Scientist: How does a binder grip a surface where acidic side chains, which prefer water, sit among hydrophobic ones? That is the problem at this site on a bacterial YopX domain-containing protein.

The target sequence is MQLKDFDFRLWHNLSECFVEIRGGFLTANGKDEIVFEKSLIVPIDDENAEIELWSGFYDSKGTKLYEGDIVKYDSKTAPLVVVFERNTFYIIDTSIEKDLQVDCGTRLQCIYERSNGYKDNTIECVEVIGNIHENADLLKKRKSAYQM

The starting binder, a 68-residue minibinder, is MSKIVKAFMSTFAGRNIMSKLLAASDPRESERLKNTFKKLFVLFADENEGMSEEEAEKIFDEFIKEVL

Computed backbone of the complex, before any changes:
Amino acid sequence: MQLKDFDFRLWHNLSECFVEIRGGFLTANGKDEIVFEKSLIVPIDDENAEIELWSGFYDSKGTKLYEGDIVKYDSKTAPLVVVFERNTFYIIDTSIEKDLQVDCGTRLQCIYERSNGYKDNTIECVEVIGNIHENADLLKKRKSAYQM
Amino acid sequence: MSKIVKAFMSTFAGRNIMSKLLAASDPRESERLKNTFKKLFVLFADENEGMSEEEAEKIFDEFIKEVL
């Protein structure tokens, strides 16, 4: 993976926002921290800082699919969540028991391979509609997988 | 196939766990997935019909014998 192809976003629980990254760098000066432009220093052990990786995929509208994104998969399925589990990215139904979610989910790579639109890392049947931090209500108002 | 099983198979979770179980070739993975499937089905049957765990397990066991 080249550095230009690496991407992530950062949620800060205490500040309740995504941190804008405008000129961050990693340093080999013996400190365990990432320095961002505009003076936000996030220690590597800051329990309020959540890194959400880019999956390497785009949705049907060209939006990057990150960990924690809420997606629409089809018209009959309630909103699903992008997670990183078992060393890969899944979409899962978070309304079912946590220990069942990944077994009952689908890998993004698998959905991509079944797509008829062979576009560079685009999953045509998926659309980002929010994220678990800003749009948690999308997960509370839906019918669970236990409901018909 | 009973109505409750058919309804379960129309769900995202039901389709995915069934597909993975049918594709599994390792007996230990197949058994693990079968247990996941059973646990999810019992929860589904309770939520949708108030079915007891015992009754739901019997329906599941009969269904899985026919499919596998």
């Amino acid at each position: 993976m080249q550095l230009k192809d690496f991407d992530f976003r950062l949620w800060h629980n205490l500040s309740e926002c995504f941190v804008e990254i405008r000129g961050g760098f990693l340093t080999a000066n013996g400190k365990d921290e990432i320095v961002f432009e505009k003076s936000l220093i996030v220690p590597i052990d800051d329990e309020n800082a959540e890194i959400e990786l880019w999956s390497g995929f785009y949705d049907s509208k060209g939006t990057k699919l990150y960990e924690g994104d809420i997606v629409k998969y089809d018209s009959k399925t309630a909103p699903l969540v992008v997670v990183f589990e078992r060393n890969t990215f899944y979409i899962i139904d978070t309304s079912i028991e946590k220990d069942l979610q990944v077994d009952c989910g689908t890998r993004l790579q698998c959905i991509y391979e079944r797509s008829n639109g062979y576009k560079d890392n685009t999953i045509e049947c998926v659309e980002v509609i929010g994220n678990i931090h800003e749009n948690a209500d999308l997960l509370k108002k839906r019918k669970s997988a236990y409901q018909m | 196939m009973s109505k409750i099983v058919k309804a379960f198979m129309s769900t995202f979770a039901g389709r995915n766990i069934m597909s993975k179980l049918l594709a599994a070739s390792d007996p230990r993975e197949s058994e693990r997935l079968k247990n996941t499937f059973k646990k999810l089905f019992v929860l589904f049957a309770d939520e949708n019909e108030g079915m007891s765990e015992e009754e739901a397990e019997k329906i599941f066991d009969e269904f899985i014998k026919e499919v596998l």

Colleague: It presents mainly its second and third helices to the site. All the structures here are modelled, so every effect on binding is a prediction, not a measurement.

Scientist: Binder Leu40, in the third helix, packs against target Ile96, Leu100, Cys104 and Tyr146. Is the Leu40Tyr variant predicted to bind less well than the starting design?

Colleague: No, about as well, so the lead stays. Tyrosine keeps those contacts except Tyr146, and binder Asn48 loses its hydrogen bond to that residue's backbone. The ring seems tolerated without adding anything.

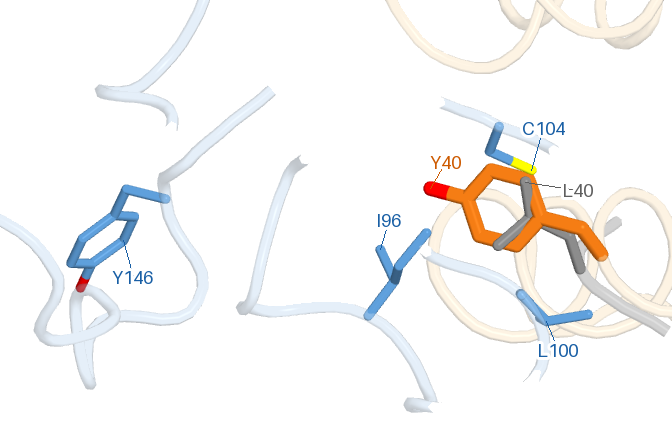
Leu40Tyr beside target Ile96, Leu100, Cys104 and Tyr146, with the old side chain gray, the new one orange and target residues blue. Only one of the repeated predictions is pictured each time, with dashes for its possible hydrogen bonds; the text goes by what most predictions agree on, which may be fewer bonds.

Scientist: Binder Ala13, in the second helix, rests on target Cys104. Would you keep Ala13Ile or drop it?

Colleague: Drop it; predicted binding suffers. Isoleucine also reaches target Ile96 and Ala145, but binder Thr36 loses its hydrogen bond to target Asp103, and binder Lys39 leaves target Leu100. The added bulk may displace the third helix.

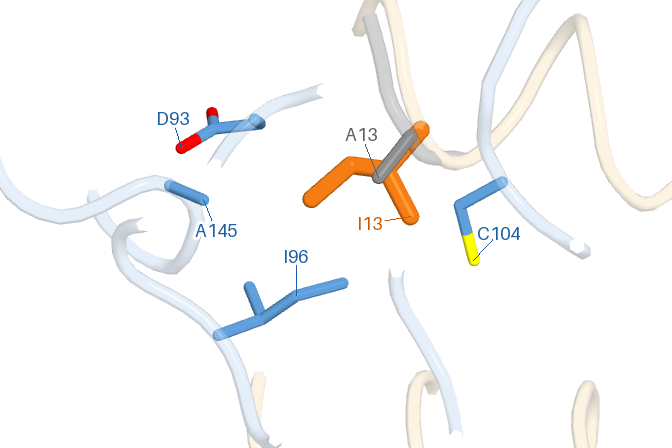
Ala13Ile near target Asp93, Ile96, Cys104 and Ala145.

Scientist: Imagine Met1Pro and Leu43Trp together. Binder Met1 has no steady contact, while Leu43, in the third helix, touches target Glu97 and Tyr146. How would affinity compare?

Colleague: Predicted affinity is higher, and this becomes the current lead. Pro1 stays off the target, and Trp43 packs on target Ile96, although the binder gives up some contact with Tyr146. A broad ring covering a hydrophobic side chain is a plausible cause, but neither change is tested alone.

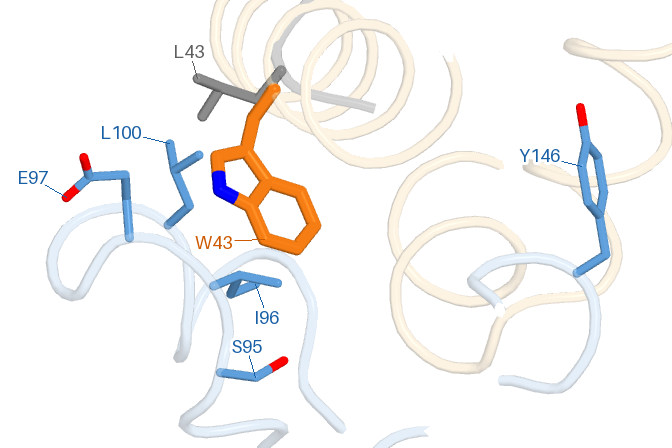
Leu43Trp among target Ser95, Ile96, Glu97, Leu100 and Tyr146.

Scientist: In this lead, binder Leu40 touches target Ile96 and Cys104. True or false: Leu40Tyr would now favor binding.

Colleague: False; it is predicted to disfavor binding strongly. Tyrosine touches the same residues, but binder Asn16 loses its hydrogen bond to target Thr106. With Trp43 now also on Ile96, there may be no room for a ring that previously fitted.

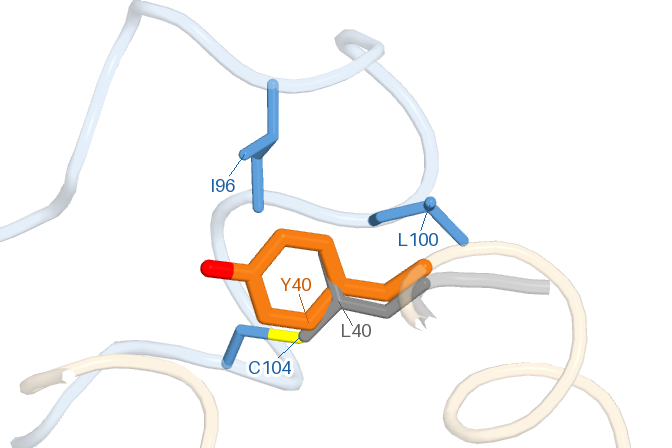
Leu40Tyr beside target Ile96, Leu100 and Cys104.

Scientist: Binder Arg15, in the second helix, forms a salt bridge with target Asp74, and Lys39, in the third, lies against target Leu100. What do Arg15Leu and Lys39Arg together do to predicted affinity?

Colleague: It falls sharply, and the binder has no reliable placement on the target. Leucine cannot form that salt bridge, which could matter, though this variant cannot separate the two changes.

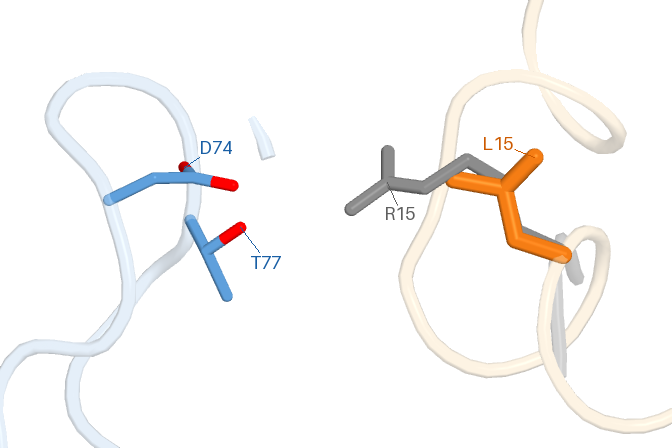
Arg15Leu near target Asp74 and Thr77, with the variant laid onto the earlier design's pose.

Scientist: Binder Asp46, in the third helix, makes no lasting contact with the target. Does Asp46Lys bind less well than the current lead?

Colleague: No, it is predicted to bind better and becomes the current lead. Lys46 makes no lasting contact either, but binder Thr11 and Phe44 now pack on target Tyr146, and binder Asn16 on target Cys104. The effect looks indirect: lysine favors a helix more than aspartate does, and its charge may suit this acidic site.

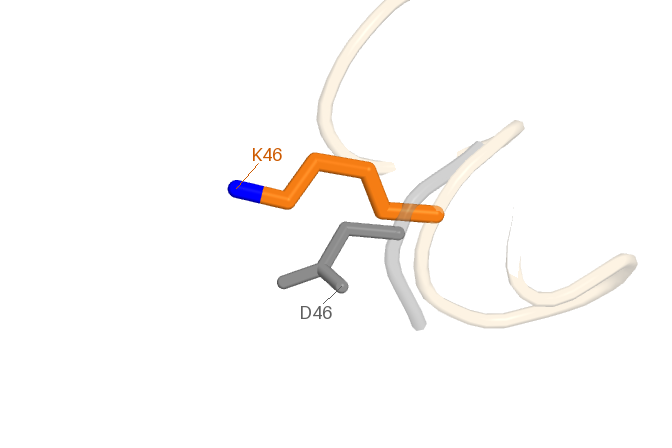
Asp46Lys, with no target residue close enough to be drawn.

Scientist: Binder Lys39 still lies against target Leu100. Keep or drop Lys39Arg on its own?

Colleague: Either way; predicted binding hardly shifts, so the lead keeps lysine. Arginine retains Leu100 and adds salt bridges to target Glu97 and Asp99, which perhaps only repay the cost of shedding water. That makes Arg15Leu the likelier cause of the earlier drop, though the lead was different then.

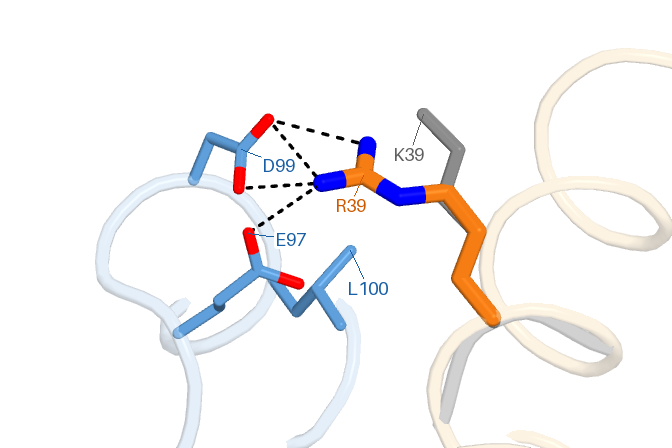
Lys39Arg beside target Glu97, Asp99 and Leu100.

Scientist: Binder Ala13 now just grazes target Ile96 and Cys104. Suppose the only change is Ala13Val. How would affinity compare?

Colleague: The predicted affinity is much lower. Valine packs on target Asp93, Cys104 and Met148. Like isoleucine, it branches close to the backbone, so both may fit poorly in this helical position despite touching more of the target.

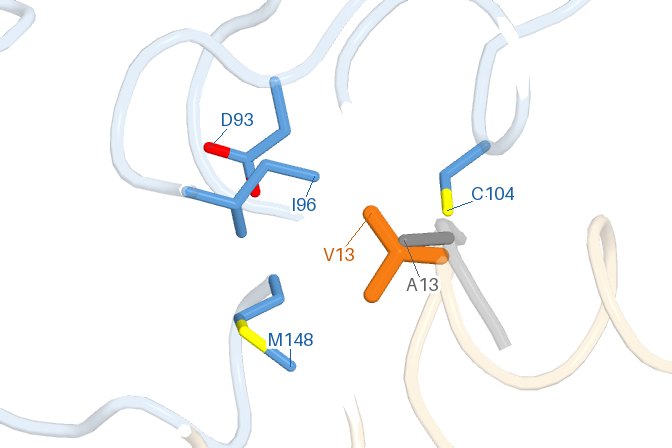
Ala13Val near target Asp93, Ile96, Cys104 and Met148.

Scientist: Pair Lys39Arg, at the contact with target Leu100, with Glu49Asp, where the binder's third helix has no steady partner. True or false: this favors binding.

Colleague: False; predicted binding is essentially unaffected, and the lead stands. Arg39 again bridges to target Glu97 and Asp99. Binder Asp49 and Ile4 meet target Tyr146 while Thr11 and Phe44 leave it, and binder Asn48 hydrogen-bonds to target Ser144. It looks like an even trade.

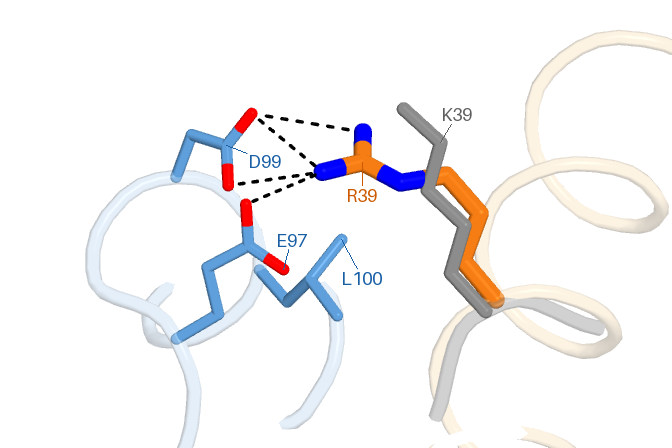
Lys39Arg near target Glu97, Asp99 and Leu100, in the variant also carrying Glu49Asp.

Scientist: Binder Ile17, in the second helix, packs against target Asp103 and Cys104. What happens to predicted affinity with Ile17His?

Colleague: It drops steeply. Histidine only brushes those residues, and binder Phe12 and Asn16 lose their packing on target Gly105, although Asn16 gains a hydrogen bond to its backbone. A flat, polar ring probably cannot fill the space as isoleucine does.

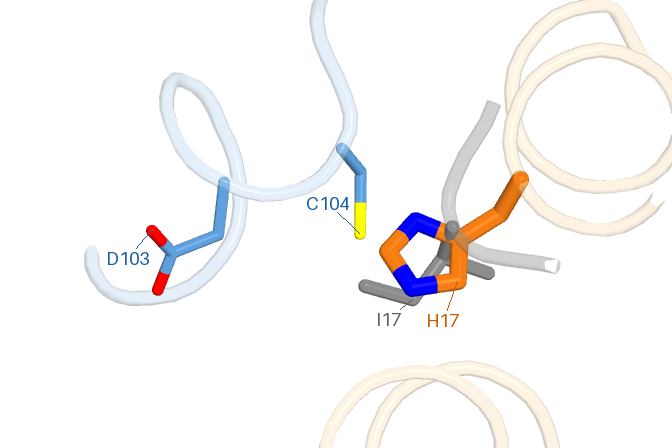
Ile17His beside target Asp103 and Cys104.

Scientist: Binder Arg32, in the third helix, forms a salt bridge with target Asp103 but sits near the like charge of target Arg86. Does Arg32Lys bind less well?

Colleague: Yes, less well in the prediction. Lysine holds no steady contact, so the salt bridge disappears along with the close approach to Arg86. Positive charge alone seems insufficient; arginine's reach and broad hydrogen-bonding tip probably matter.

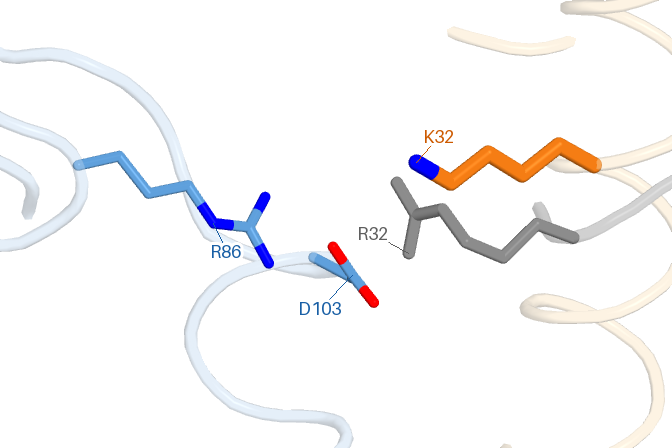
Arg32Lys near target Arg86 and Asp103.

Scientist: Back to binder Ile17, against target Asp103 and Cys104. Would you keep Ile17Tyr?

Colleague: Drop it; predicted binding suffers badly, and no trustworthy bound arrangement emerges. Taken with histidine, that suggests rings are the wrong shape for this spot.

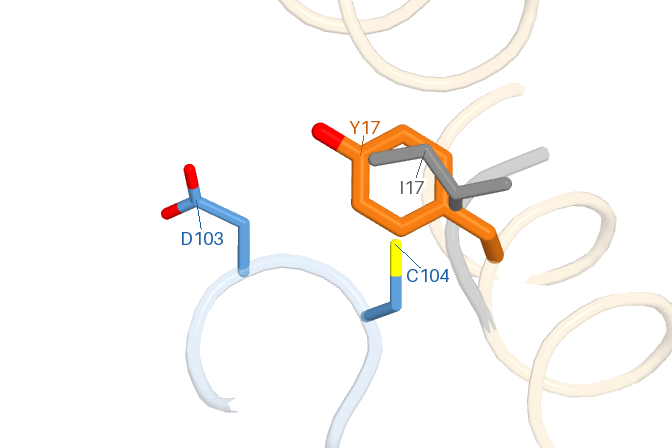
Ile17Tyr beside target Asp103 and Cys104.

Scientist: Picture Ser25Gly, in a binder loop with no steady target contact, together with Lys39Arg, next to target Leu100. How would affinity compare?

Colleague: It is predicted to be comparable, so neither change carries forward. Gly25 stays off the target, and Arg39 makes the same salt bridges to target Glu97 and Asp99, again with no apparent benefit.

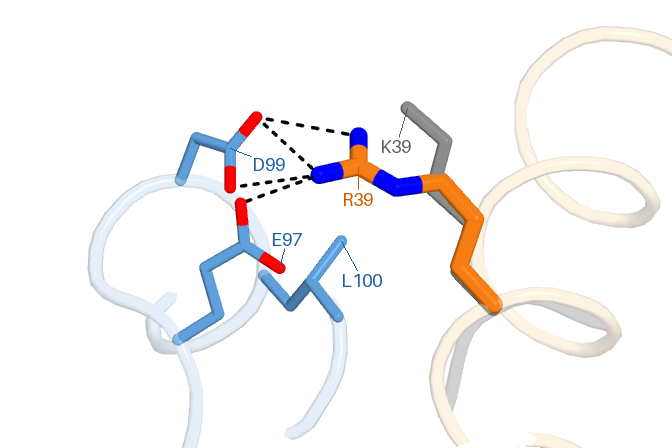
Lys39Arg near target Glu97, Asp99 and Leu100, in the variant also carrying Ser25Gly.

Scientist: Binder Leu33, in the third helix, makes only glancing contact with target Asp103. True or false: Leu33Asn would favor binding.

Colleague: False; predicted binding weakens. Asparagine finds no steady partner, and binder Asn16 stops packing on target Cys104 and Gly105. Leucine may help hold the binder's helices in position, a job a small polar residue would do poorly.

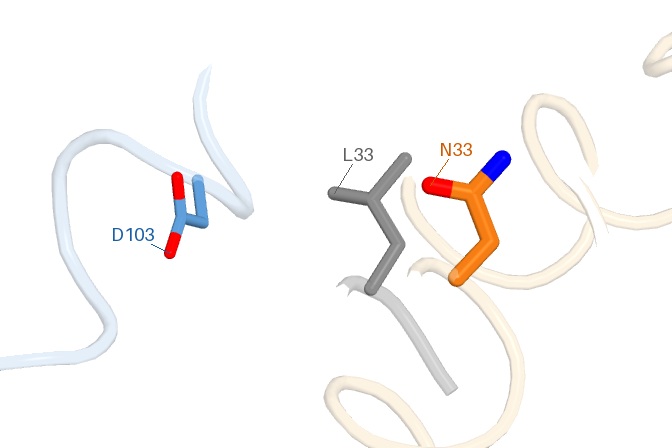
Leu33Asn near target Asp103.

Scientist: Binder Phe12, in the second helix, nestles among target Tyr73, Thr77, Leu80, Ile91, Gly105 and Thr106. Asn48, in the third, touches target Tyr146. How does predicted affinity respond to Phe12Trp with Asn48Leu?

Colleague: It falls. Both new residues keep the old contacts, and Trp12 adds target Ile92, but binder Asn16 loses its packing on target Cys104 and Gly105, and binder Ile17 leaves target Asp103. The larger ring may nudge the second helix, though either change could be responsible.

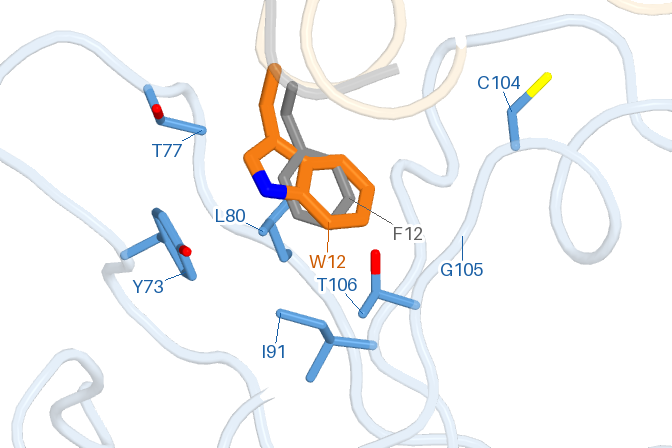
Phe12Trp among target Tyr73, Thr77, Leu80, Ile91, Cys104, Gly105 and Thr106.

Scientist: Binder Lys20, in the second helix, hydrogen-bonds to the backbone of target Val102, Asp103 and Gly105. Glu47, in the third, has no steady partner. Does Lys20Glu with Glu47Arg bind less well?

Colleague: Yes, far less well by prediction. Glu20 loses those bonds and merely skims Asp103 and Gly105, while Arg47 finds no partner. Glutamate cannot donate hydrogen bonds to backbone carbonyls and should repel Asp103, so it is the likelier cause, though it is not tested alone.

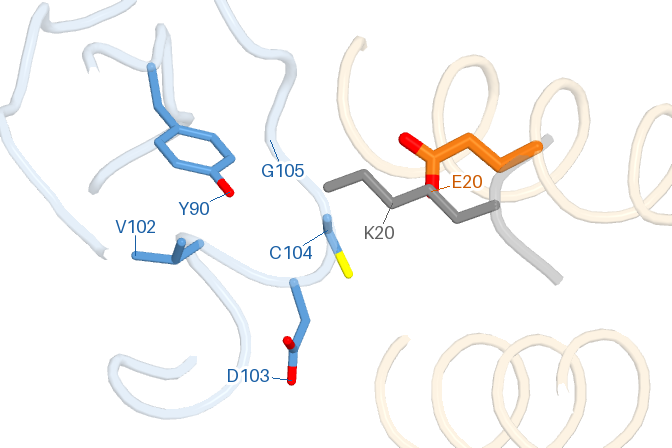
Lys20Glu near target Tyr90, Val102, Asp103, Cys104 and Gly105.

Scientist: Binder Thr11, in the loop before the second helix, touches target Tyr146. Keep or drop Thr11Ile?

Colleague: Drop it; predicted binding declines. Isoleucine loses Tyr146, and binder Asn16, Ile17 and Thr36 each lose some packing on the target. Threonine's hydroxyl may stabilize the start of the helix, which isoleucine cannot do.

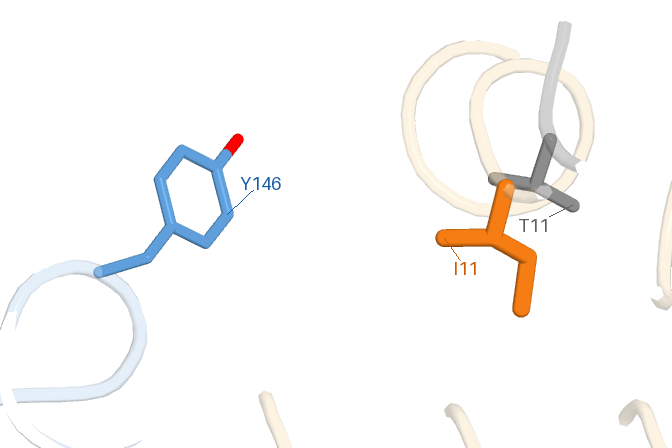
Thr11Ile near target Tyr146.

Scientist: Which design comes out best overall?

Colleague: The one carrying Met1Pro, Leu43Trp and Asp46Lys. It is predicted to bind far better than the start, with a confidently modelled interface.

Its sequence is PSKIVKAFMSTFAGRNIMSKLLAASDPRESERLKNTFKKLFVWFAKENEGMSEEEAEKIFDEFIKEVL

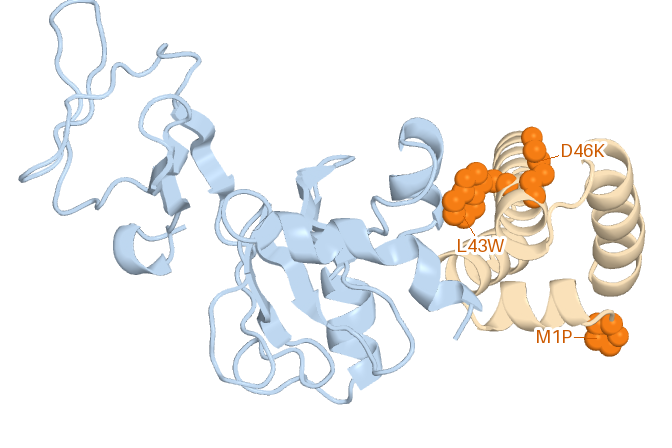
The final complex, with the target pale blue, the binder pale orange and the side chains that differ from the start as orange spheres.

Scientist: So what does this target want from a binder?

Colleague: The predictions favor snug hydrophobic packing: binder Phe12 among target Tyr73, Leu80 and Ile91, aliphatic Ile17 and Leu40 against target Cys104, and probably Trp43 over target Ile96. Around that, they favor well-placed hydrogen-bond donors: binder Asn16 to target Cys104 and Thr106, Lys20 to the backbone around target Asp103, and Thr36 and Arg32 to Asp103 itself.

In supporting positions on the binder, they favor small Ala13, Thr11, hydrophobic Leu33 and Lys46, and probably keeping Arg15. They disfavor branched residues at 13, rings at 17, tyrosine at 40 alongside Trp43, lysine at 32 and probably an acid at 20. Extra salt bridges from position 39 bring no predicted gain.